# A nanobody against the helical face of an HPr-like protein

The target is the catabolite repression HPr-like protein/phosphocarrier protein from Salipaludibacillus: MEKKLMFCIPKGGFTVRESLEFVNFNSSFECEVSVVKNNRTINAKSILGTLSLLSTSKSGEELMIHLNGEDAEYASQQIARFIDKKITKANSKLDFSKPVESWL

The starting nanobody is: QVQLQESGGGLVQAGGSLRLSCAASGSLSNFLSVGWYRQAPGKQRELVAVIFELGTNYADSVKGRFTISRDNAKNTVYLQMDSLRPEDTAVYYCNAQLFTVNGEKYWGQGTQVTVSS

Here is the predicted structure of the unmutated complex.
Amino acid sequence: MEKKLMFCIPKGGFTVRESLEFVNFNSSFECEVSVVKNNRTINAKSILGTLSLLSTSKSGEELMIHLNGEDAEYASQQIARFIDKKITKANSKLDFSKPVESWL
Amino acid sequence: QVQLQESGGGLVQAGGSLRLSCAASGSLSNFLSVGWYRQAPGKQRELVAVIFELGTNYADSVKGRFTISRDNAKNTVYLQMDSLRPEDTAVYYCNAQLFTVNGEKYWGQGTQVTVSS
């Protein structure tokens, strides 16, 4: 099964911690996970490749995540939520004091 | 250096529930992830659930029945196990991965879960 999802690099980009977390989260799925930027394809389970790509990506740049494998549908949903939480956290200057459950 | 203490295992009838706890000796912010693995007799250790700051993942066999969560104030990660089946019988291990490029991993001693039919 093949899935694709698109997102723009949020304001502030990805920190080193966030990039390492992203790589390790991707690695917890069985499917292949790739990041595609400017016709370059990087294994999103590779620490060095992904860290290099994310560290050189600027706010507003588009990235595609390409998934291929049996759990691709599930993984795409979980990765989209991961990115959504990152975007919300980065853009939300208003209220980090809210309980986590109110964000569900 | 990092210590992980599991608790909450035991004997339960099929359909029952257990909650496992993994208490860490330091702040959970020191870890990239914390997870639960299990090993049944004659099988390899397998991932059950893992929690990151921004995401969770579960093995197919436990999706919808098990829930991983964390309490940063108590430096503890939980595995709520509902609708338990005999095939969930195993030793459950807590695993934490450090926030470093090398990703050092630490394991607890394990806790036995036995589900009788």
């Amino acid at each position: 099964m093949e899935k694709k999802l698109m997102f723009c690099i949020p304001k502030g980009g990805f920190t080193v911690r966030e990039s390492l977390e992203f790589v390790n989260f991707n690695s917890s799925f069985e499917c292949e996970v790739s990041v595609v930027k400017n016709n370059r394809t990087i294994n999103a389970k590779s620490i060095l490749g992904t860290l290099s790509l994310l560290s050189t990506s600027k706010s507003g740049e588009e990235l595609m995540i390409h998934l291929n494998g049996e759990d691709a549908e599930y993984a795409s949903q979980q990765i989209a939520r991961f990115i959504d939480k990152k975007i919300t956290k980065a853009n939300s200057k208003l209220d980090f004091s809210k309980p986590v459950e109110s964000w569900l | 250096q990092v210590q992980l203490q599991e608790s909450g295992g035991g004997l339960v009838q099929a359909g029952g529930s257990l909650r496992l706890s993994c208490a860490a000796s330091g702040s959970l912010s020191n870890f990239l992830s914390v997870g639960w693995y299990r090993q049944a007799p004659g099988k390899q250790r397998e991932l059950v659930a893992v929690i990151f700051e921004l995401g969770t993942n579960y093995a197919d066999s436990v999706k919808g029945r098990f829930t991983i969560s964390r309490d940063n104030a108590k430096n503890t990660v939980y595995l709520q196990m509902d609708s338990l089946r005999p095939e969930d019988t195993a030793v459950y291990y807590c695993n934490a991965q450090l926030f470093t490029v090398n990703g050092e991993k630490y394991w607890g001693q394990g806790t036995q879960v036995t589900v009788s039919s």

The site is mostly helical. One stretch of the target runs from Arg17 through Leu20, Glu21, Asn24 and Phe25 to Ser28 and Phe29; another runs from Tyr74 to Lys89. The nanobody's CDR2 spans both, while CDR1 and CDR3 gather toward the Arg17 end. Numbering is sequential along each chain, without an antibody scheme.

All structures and outcomes here are computed, with no assay behind them. Each mutant is made from, and compared with, the best design so far, called the reference.

## CDR2 against the helices

The first mutant combines F52Y and L54F, and predicted affinity falls sharply. In the reference, binder Phe52 lies against target Glu21, Asn24 and Phe25, while binder Leu54 nestles among target Glu21, Phe82, Lys85 and Lys86. The mutant cannot be placed reliably. The added hydroxyl or the larger ring may crowd the site, but their effects cannot be separated.

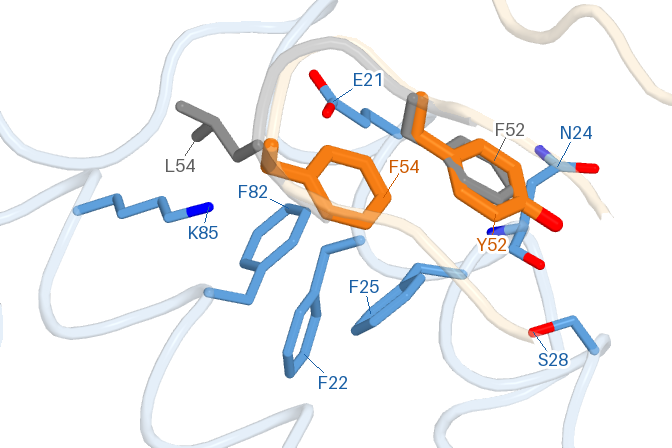
F52Y and L54F overlaid on the reference pose, with old side chains gray, new ones orange, and target residues, including Glu21, Phe25 and Phe82, blue. These views use one predicted model apiece and draw its polar contacts as dashes; only those that persist from model to model count as bonds in the text.

With G55S, computed binding goes far down. Binder Gly55 only grazes target Glu21, Phe25 and Phe82, yet serine leaves no convincing complex. There may be no room for a side chain, or the loop may need a backbone conformation that favors glycine.

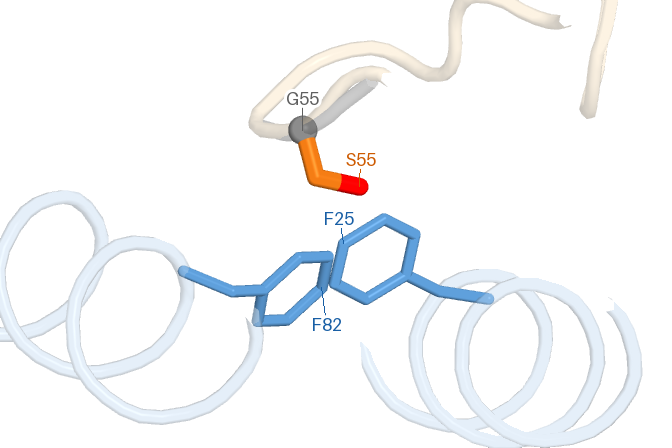
G55S overlaid on the reference pose, beside target Phe25 and Phe82.

Pairing T56I with V101I gives higher predicted affinity, and both changes are kept. Binder Ile56 retains threonine's light contacts with target Phe25 and Gln78 and also reaches Tyr74, which gains a hydrogen bond from the backbone of binder Tyr58. Binder Ile101 brushes target Ile47, as valine did. A more hydrophobic residue 56 plausibly suits its aromatic neighbors, though either change could be responsible.

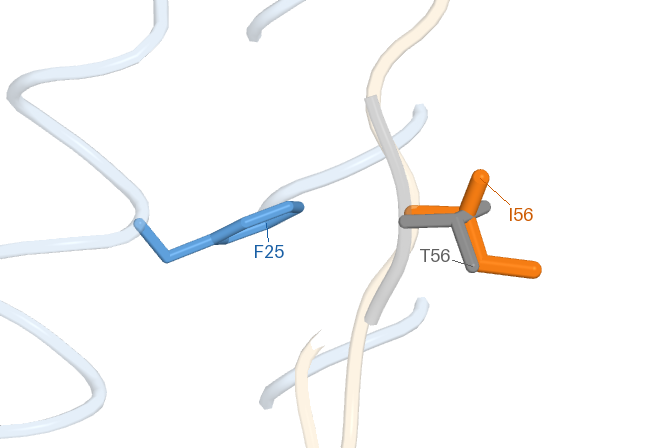
T56I beside target Phe25.

F52Q makes predicted affinity much lower. The phenylalanine ring had covered target Glu21, Asn24 and Phe25, and with glutamine the binding mode becomes uncertain. A flexible, polar amide is probably a poor substitute for that broad nonpolar surface.

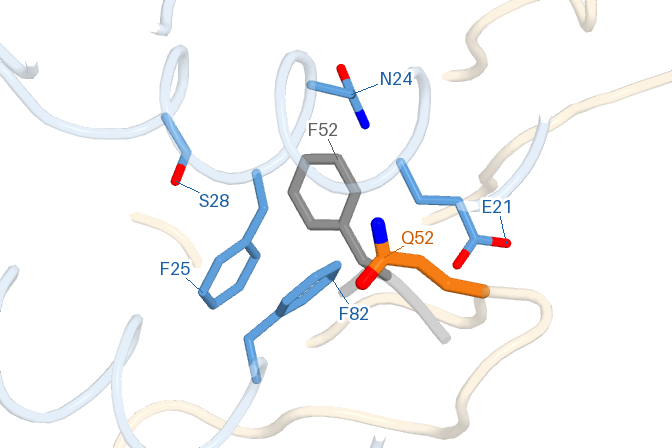
F52Q with target Glu21, Asn24 and Phe25.

## CDR3 beside target Arg17 and Leu20

With F99A, computed binding goes up greatly, and this mutant becomes the reference. Binder Phe99 had rested on target Arg17 and Leu20, whereas alanine only skims Arg17. Binder Ile101 now settles against target Leu20, and binder Glu53 loses its salt bridge to target Arg17. Removing the ring may let the neighboring residues seat better: a side chain can make contacts and still be in the way.

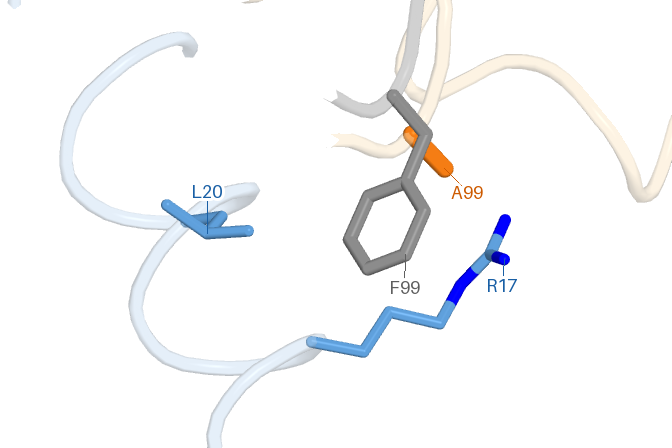
F99A beside target Arg17 and Leu20.

## Along CDR2, from residue 51 to 58

Predicted affinity falls steeply for I51V with G55T. Binder Ile51 has no consistent target contact and Gly55 only glancing ones, yet the mutant has no dependable placement. Threonine may share serine's difficulty at position 55, although shortening residue 51 could also disturb the loop's support.

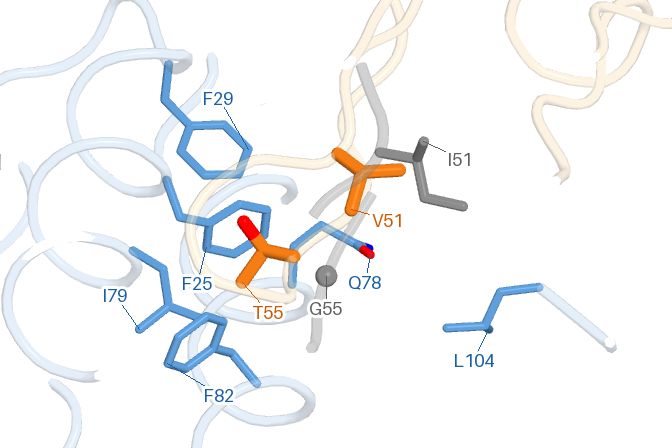
I51V and G55T overlaid on the reference pose, near target Phe25, Gln78 and Phe82.

N57Q with Y58T sends computed binding far down. Like the asparagine before it, binder Gln57 hydrogen-bonds to the side chain and backbone of target Ser28 and leans on Phe29. Binder Thr58 keeps the backbone hydrogen bond to target Tyr74, and binder Glu53 regains its salt bridge to target Arg17. These contacts do not explain the loss.

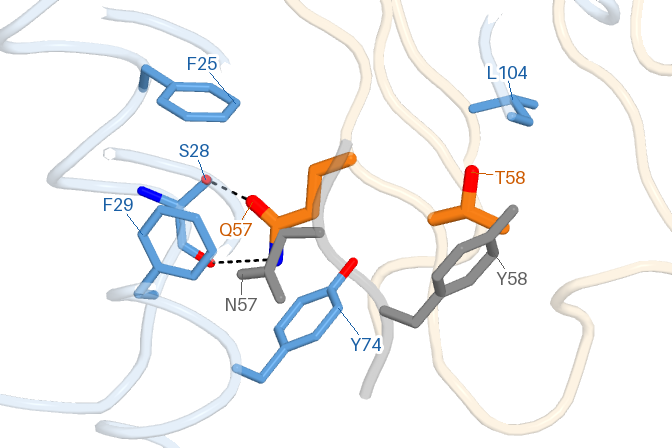
N57Q and Y58T with target Ser28, Phe29 and Tyr74.

E53D leaves predicted affinity about level, so the reference keeps Glu53. The shorter aspartate trades a salt bridge with target Lys89 for one with Arg17. Both acids make a backbone hydrogen bond to target Glu21 and sit near its like charge, so the exchange of positive partners appears roughly even.

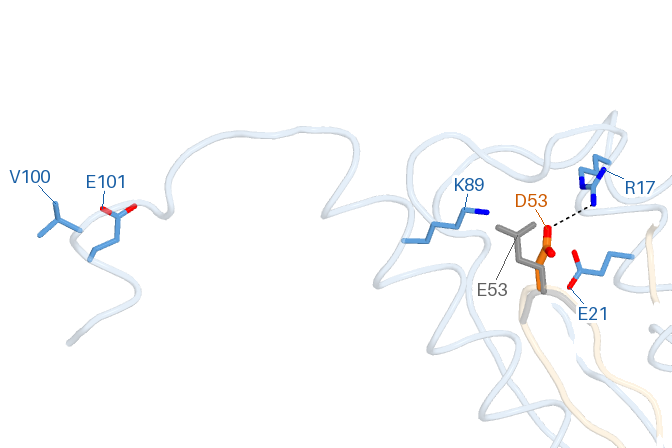
E53D among target Arg17, Glu21 and Lys89.

For N57Y with Y58L, predicted affinity is much lower. Binder Tyr57 lies against target Ser28, Phe29 and Tyr74 but lacks asparagine's hydrogen bonds to Ser28. Binder Leu58 preserves the backbone bond to target Tyr74. The missing polar contacts may matter, but the Gln57 mutant kept them and also fared badly. Both mutants enlarge residue 57 and remove the Tyr58 ring, and either could be costly.

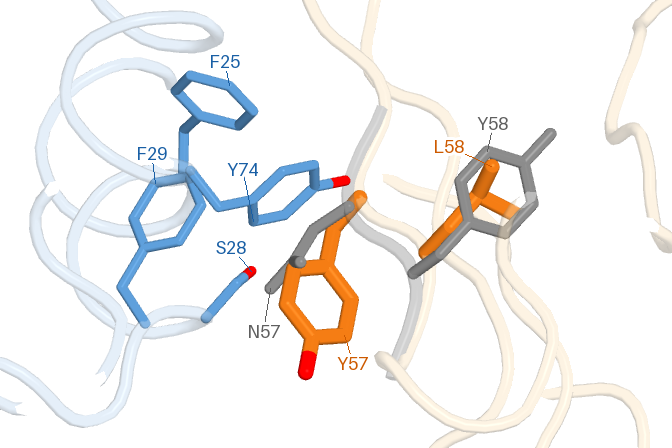
N57Y and Y58L with target Phe25, Ser28, Phe29 and Tyr74.

## The loops around target Leu20 and Glu21

Computed binding goes down sharply with F31L and A99L. Binder Leu31 keeps its backbone hydrogen bond to target Arg17 and adds contact with target Trp103 and Leu104. Binder Leu99 presses on target Arg17 and Leu20, much as phenylalanine did. Meanwhile, binder Leu32 and Ile101 lose their packing against Leu20, and binder Ser29 loses its bond to Arg17, though the Glu53 salt bridge to that arginine returns. This fits the idea that bulk at 99 displaces useful neighbors, but F31L may contribute.

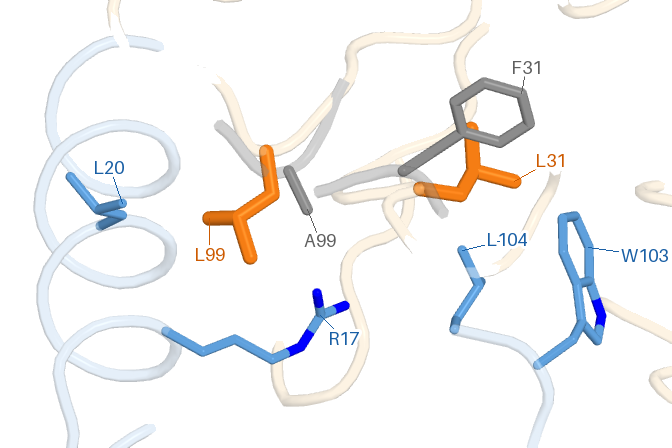
F31L and A99L with target Arg17, Leu20, Trp103 and Leu104.

G55Q brings a large fall in predicted affinity. Where glycine sat lightly against target Glu21, Phe25 and Phe82, glutamine yields no well-defined complex. Since even serine does the same, the position seems to need glycine's small size or backbone freedom.

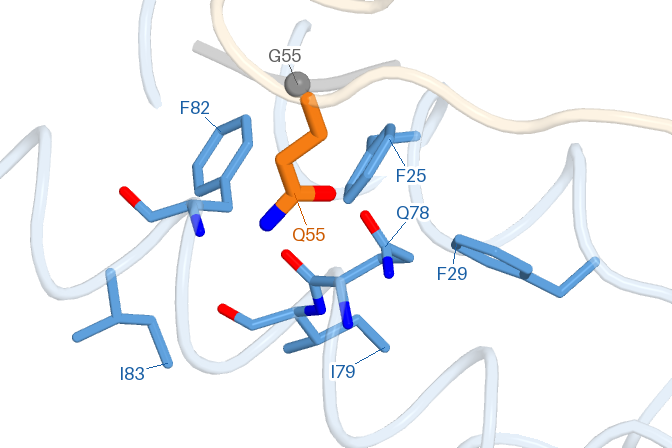
G55Q overlaid on the reference pose, near target Phe25, Ile79 and Phe82.

With E53M, predicted affinity is far lower. Methionine removes the like charge beside target Glu21, but it cannot form the salt bridge to target Lys89, and the nanobody's position becomes uncertain. Given that aspartate is tolerated, a negative charge here seems worth the nearby repulsion.

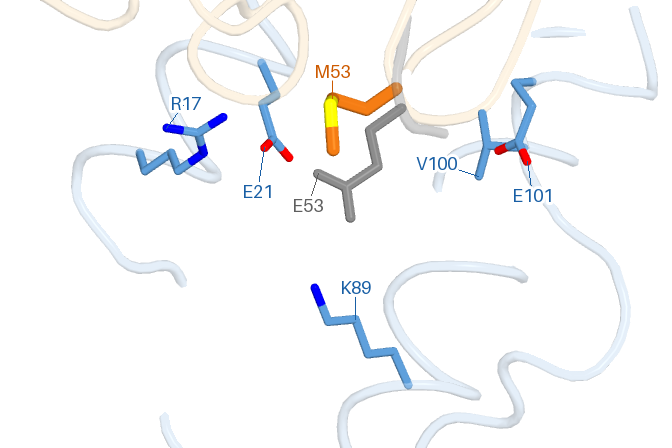
E53M among target Arg17, Glu21 and Lys89.

Predicted affinity rises with F31Y and L32I, and both pass into the reference. Binder Tyr31 retains the backbone hydrogen bond to target Arg17, and binder Ile32 covers target Leu20, Glu21 and Asn24 as leucine did. The new contact lies elsewhere, between binder Phe52 and target Ser28. That suggests a subtle reseating, which cannot be assigned to either change alone.

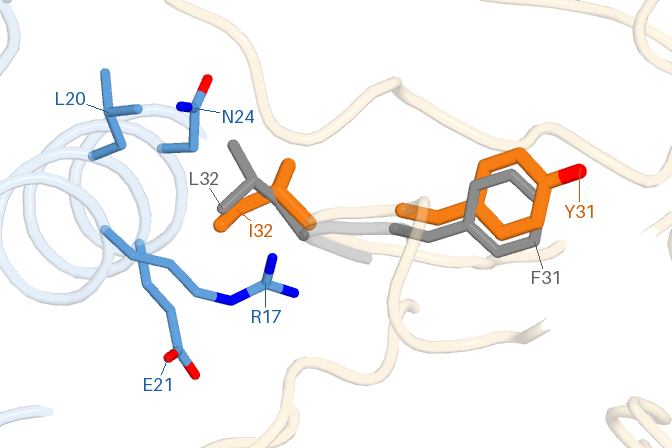
F31Y and L32I with target Arg17, Leu20, Glu21 and Asn24.

## Packing across the helical face

When F52Y is paired with T100Y, computed binding goes far down. In the reference, binder Phe52 spans target Glu21, Asn24, Phe25 and Ser28, while binder Thr100 just reaches target Leu20. No trustworthy arrangement emerges for the mutant. Both Tyr52 mutants behave this way, casting suspicion on the hydroxyl, although neither tests it alone.

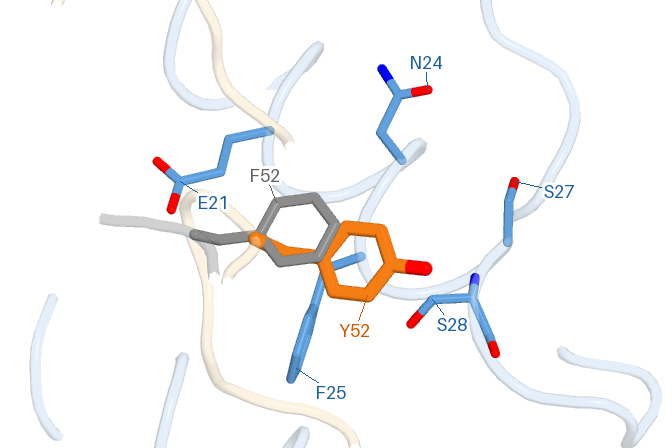
F52Y overlaid on the reference pose, beside target Asn24, Phe25 and Ser28.

I32F with I101Y gives much lower predicted affinity. Binder Phe32 keeps contact with target Leu20 and Glu21 but loses Asn24, against which binder Gln97 now packs. Binder Tyr101 rests on target Leu20, whereas the reference's isoleucine only brushes Leu20 and Ile47. Binder Tyr31 also loses its backbone bond to target Arg17, so one or both new rings may push CDR1 out of position.

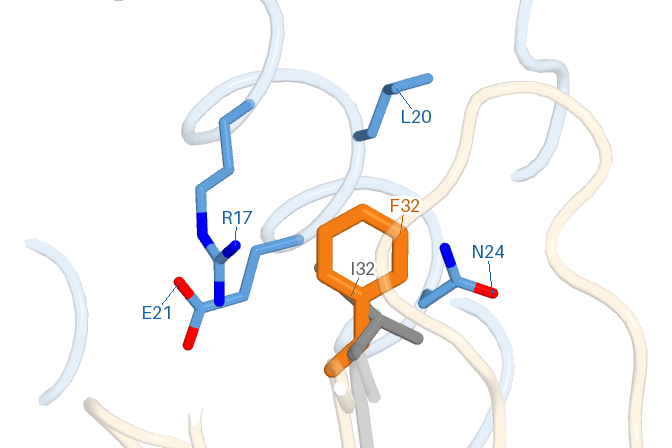
I32F with target Arg17, Leu20, Glu21 and Asn24.

With L54K and N57L, predicted affinity falls a long way. Binder Leu54 had fitted against target Phe82, Lys85 and Lys86, and binder Asn57 had hydrogen-bonded to target Ser28; the mutant finds no reliable orientation. Lysine would bring positive charge toward the target's lysines, and leucine cannot replace the amide's hydrogen bonds. Either could account for the loss.

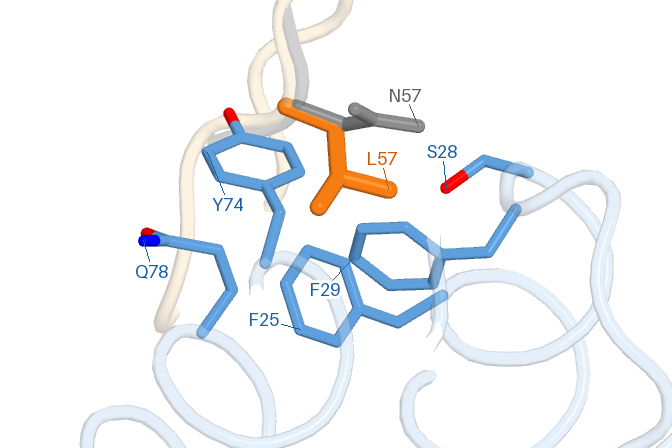
N57L overlaid on the reference pose, near target Ser28, Phe29 and Tyr74.

## The interface as a whole

The best design carries F31Y, L32I, T56I, F99A and V101I. Its interface is confidently modelled, and its predicted affinity is far higher than the starting nanobody's.

Its sequence is: QVQLQESGGGLVQAGGSLRLSCAASGSLSNYISVGWYRQAPGKQRELVAVIFELGINYADSVKGRFTISRDNAKNTVYLQMDSLRPEDTAVYYCNAQLATINGEKYWGQGTQVTVSS

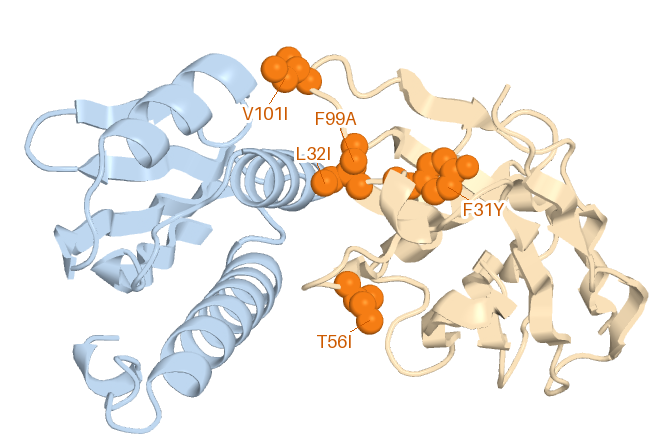
The final complex, with the target pale blue, the binder pale orange and the changed side chains as orange spheres.

The predictions favor a binder anchored by CDR2: phenylalanine at 52 against target Phe25, an acid at 53 within reach of target Lys89 or Arg17, leucine at 54 against target Phe82, and glycine at 55. They also favor keeping binder Asn57 and Tyr58 together, facing target Ser28 and Tyr74. Around this core, the backbones of binder residues 29 and 31 hold target Arg17, binder Gln97 hydrogen-bonds to target Asn24, and framework Lys63 rests on target Tyr74.

The clearest predicted gain comes from a small side chain, alanine, at binder position 99. Isoleucines at 56 and 101 are favored as a pair, as are Tyr31 and Ile32. The predictions argue against a side chain at 55, a polar replacement at 52 and loss of the acid at 53. More tentatively, since the evidence comes from paired changes, they disfavor bulk or positive charge at 54, larger residues at 57, and aromatic rings at 32 and 101.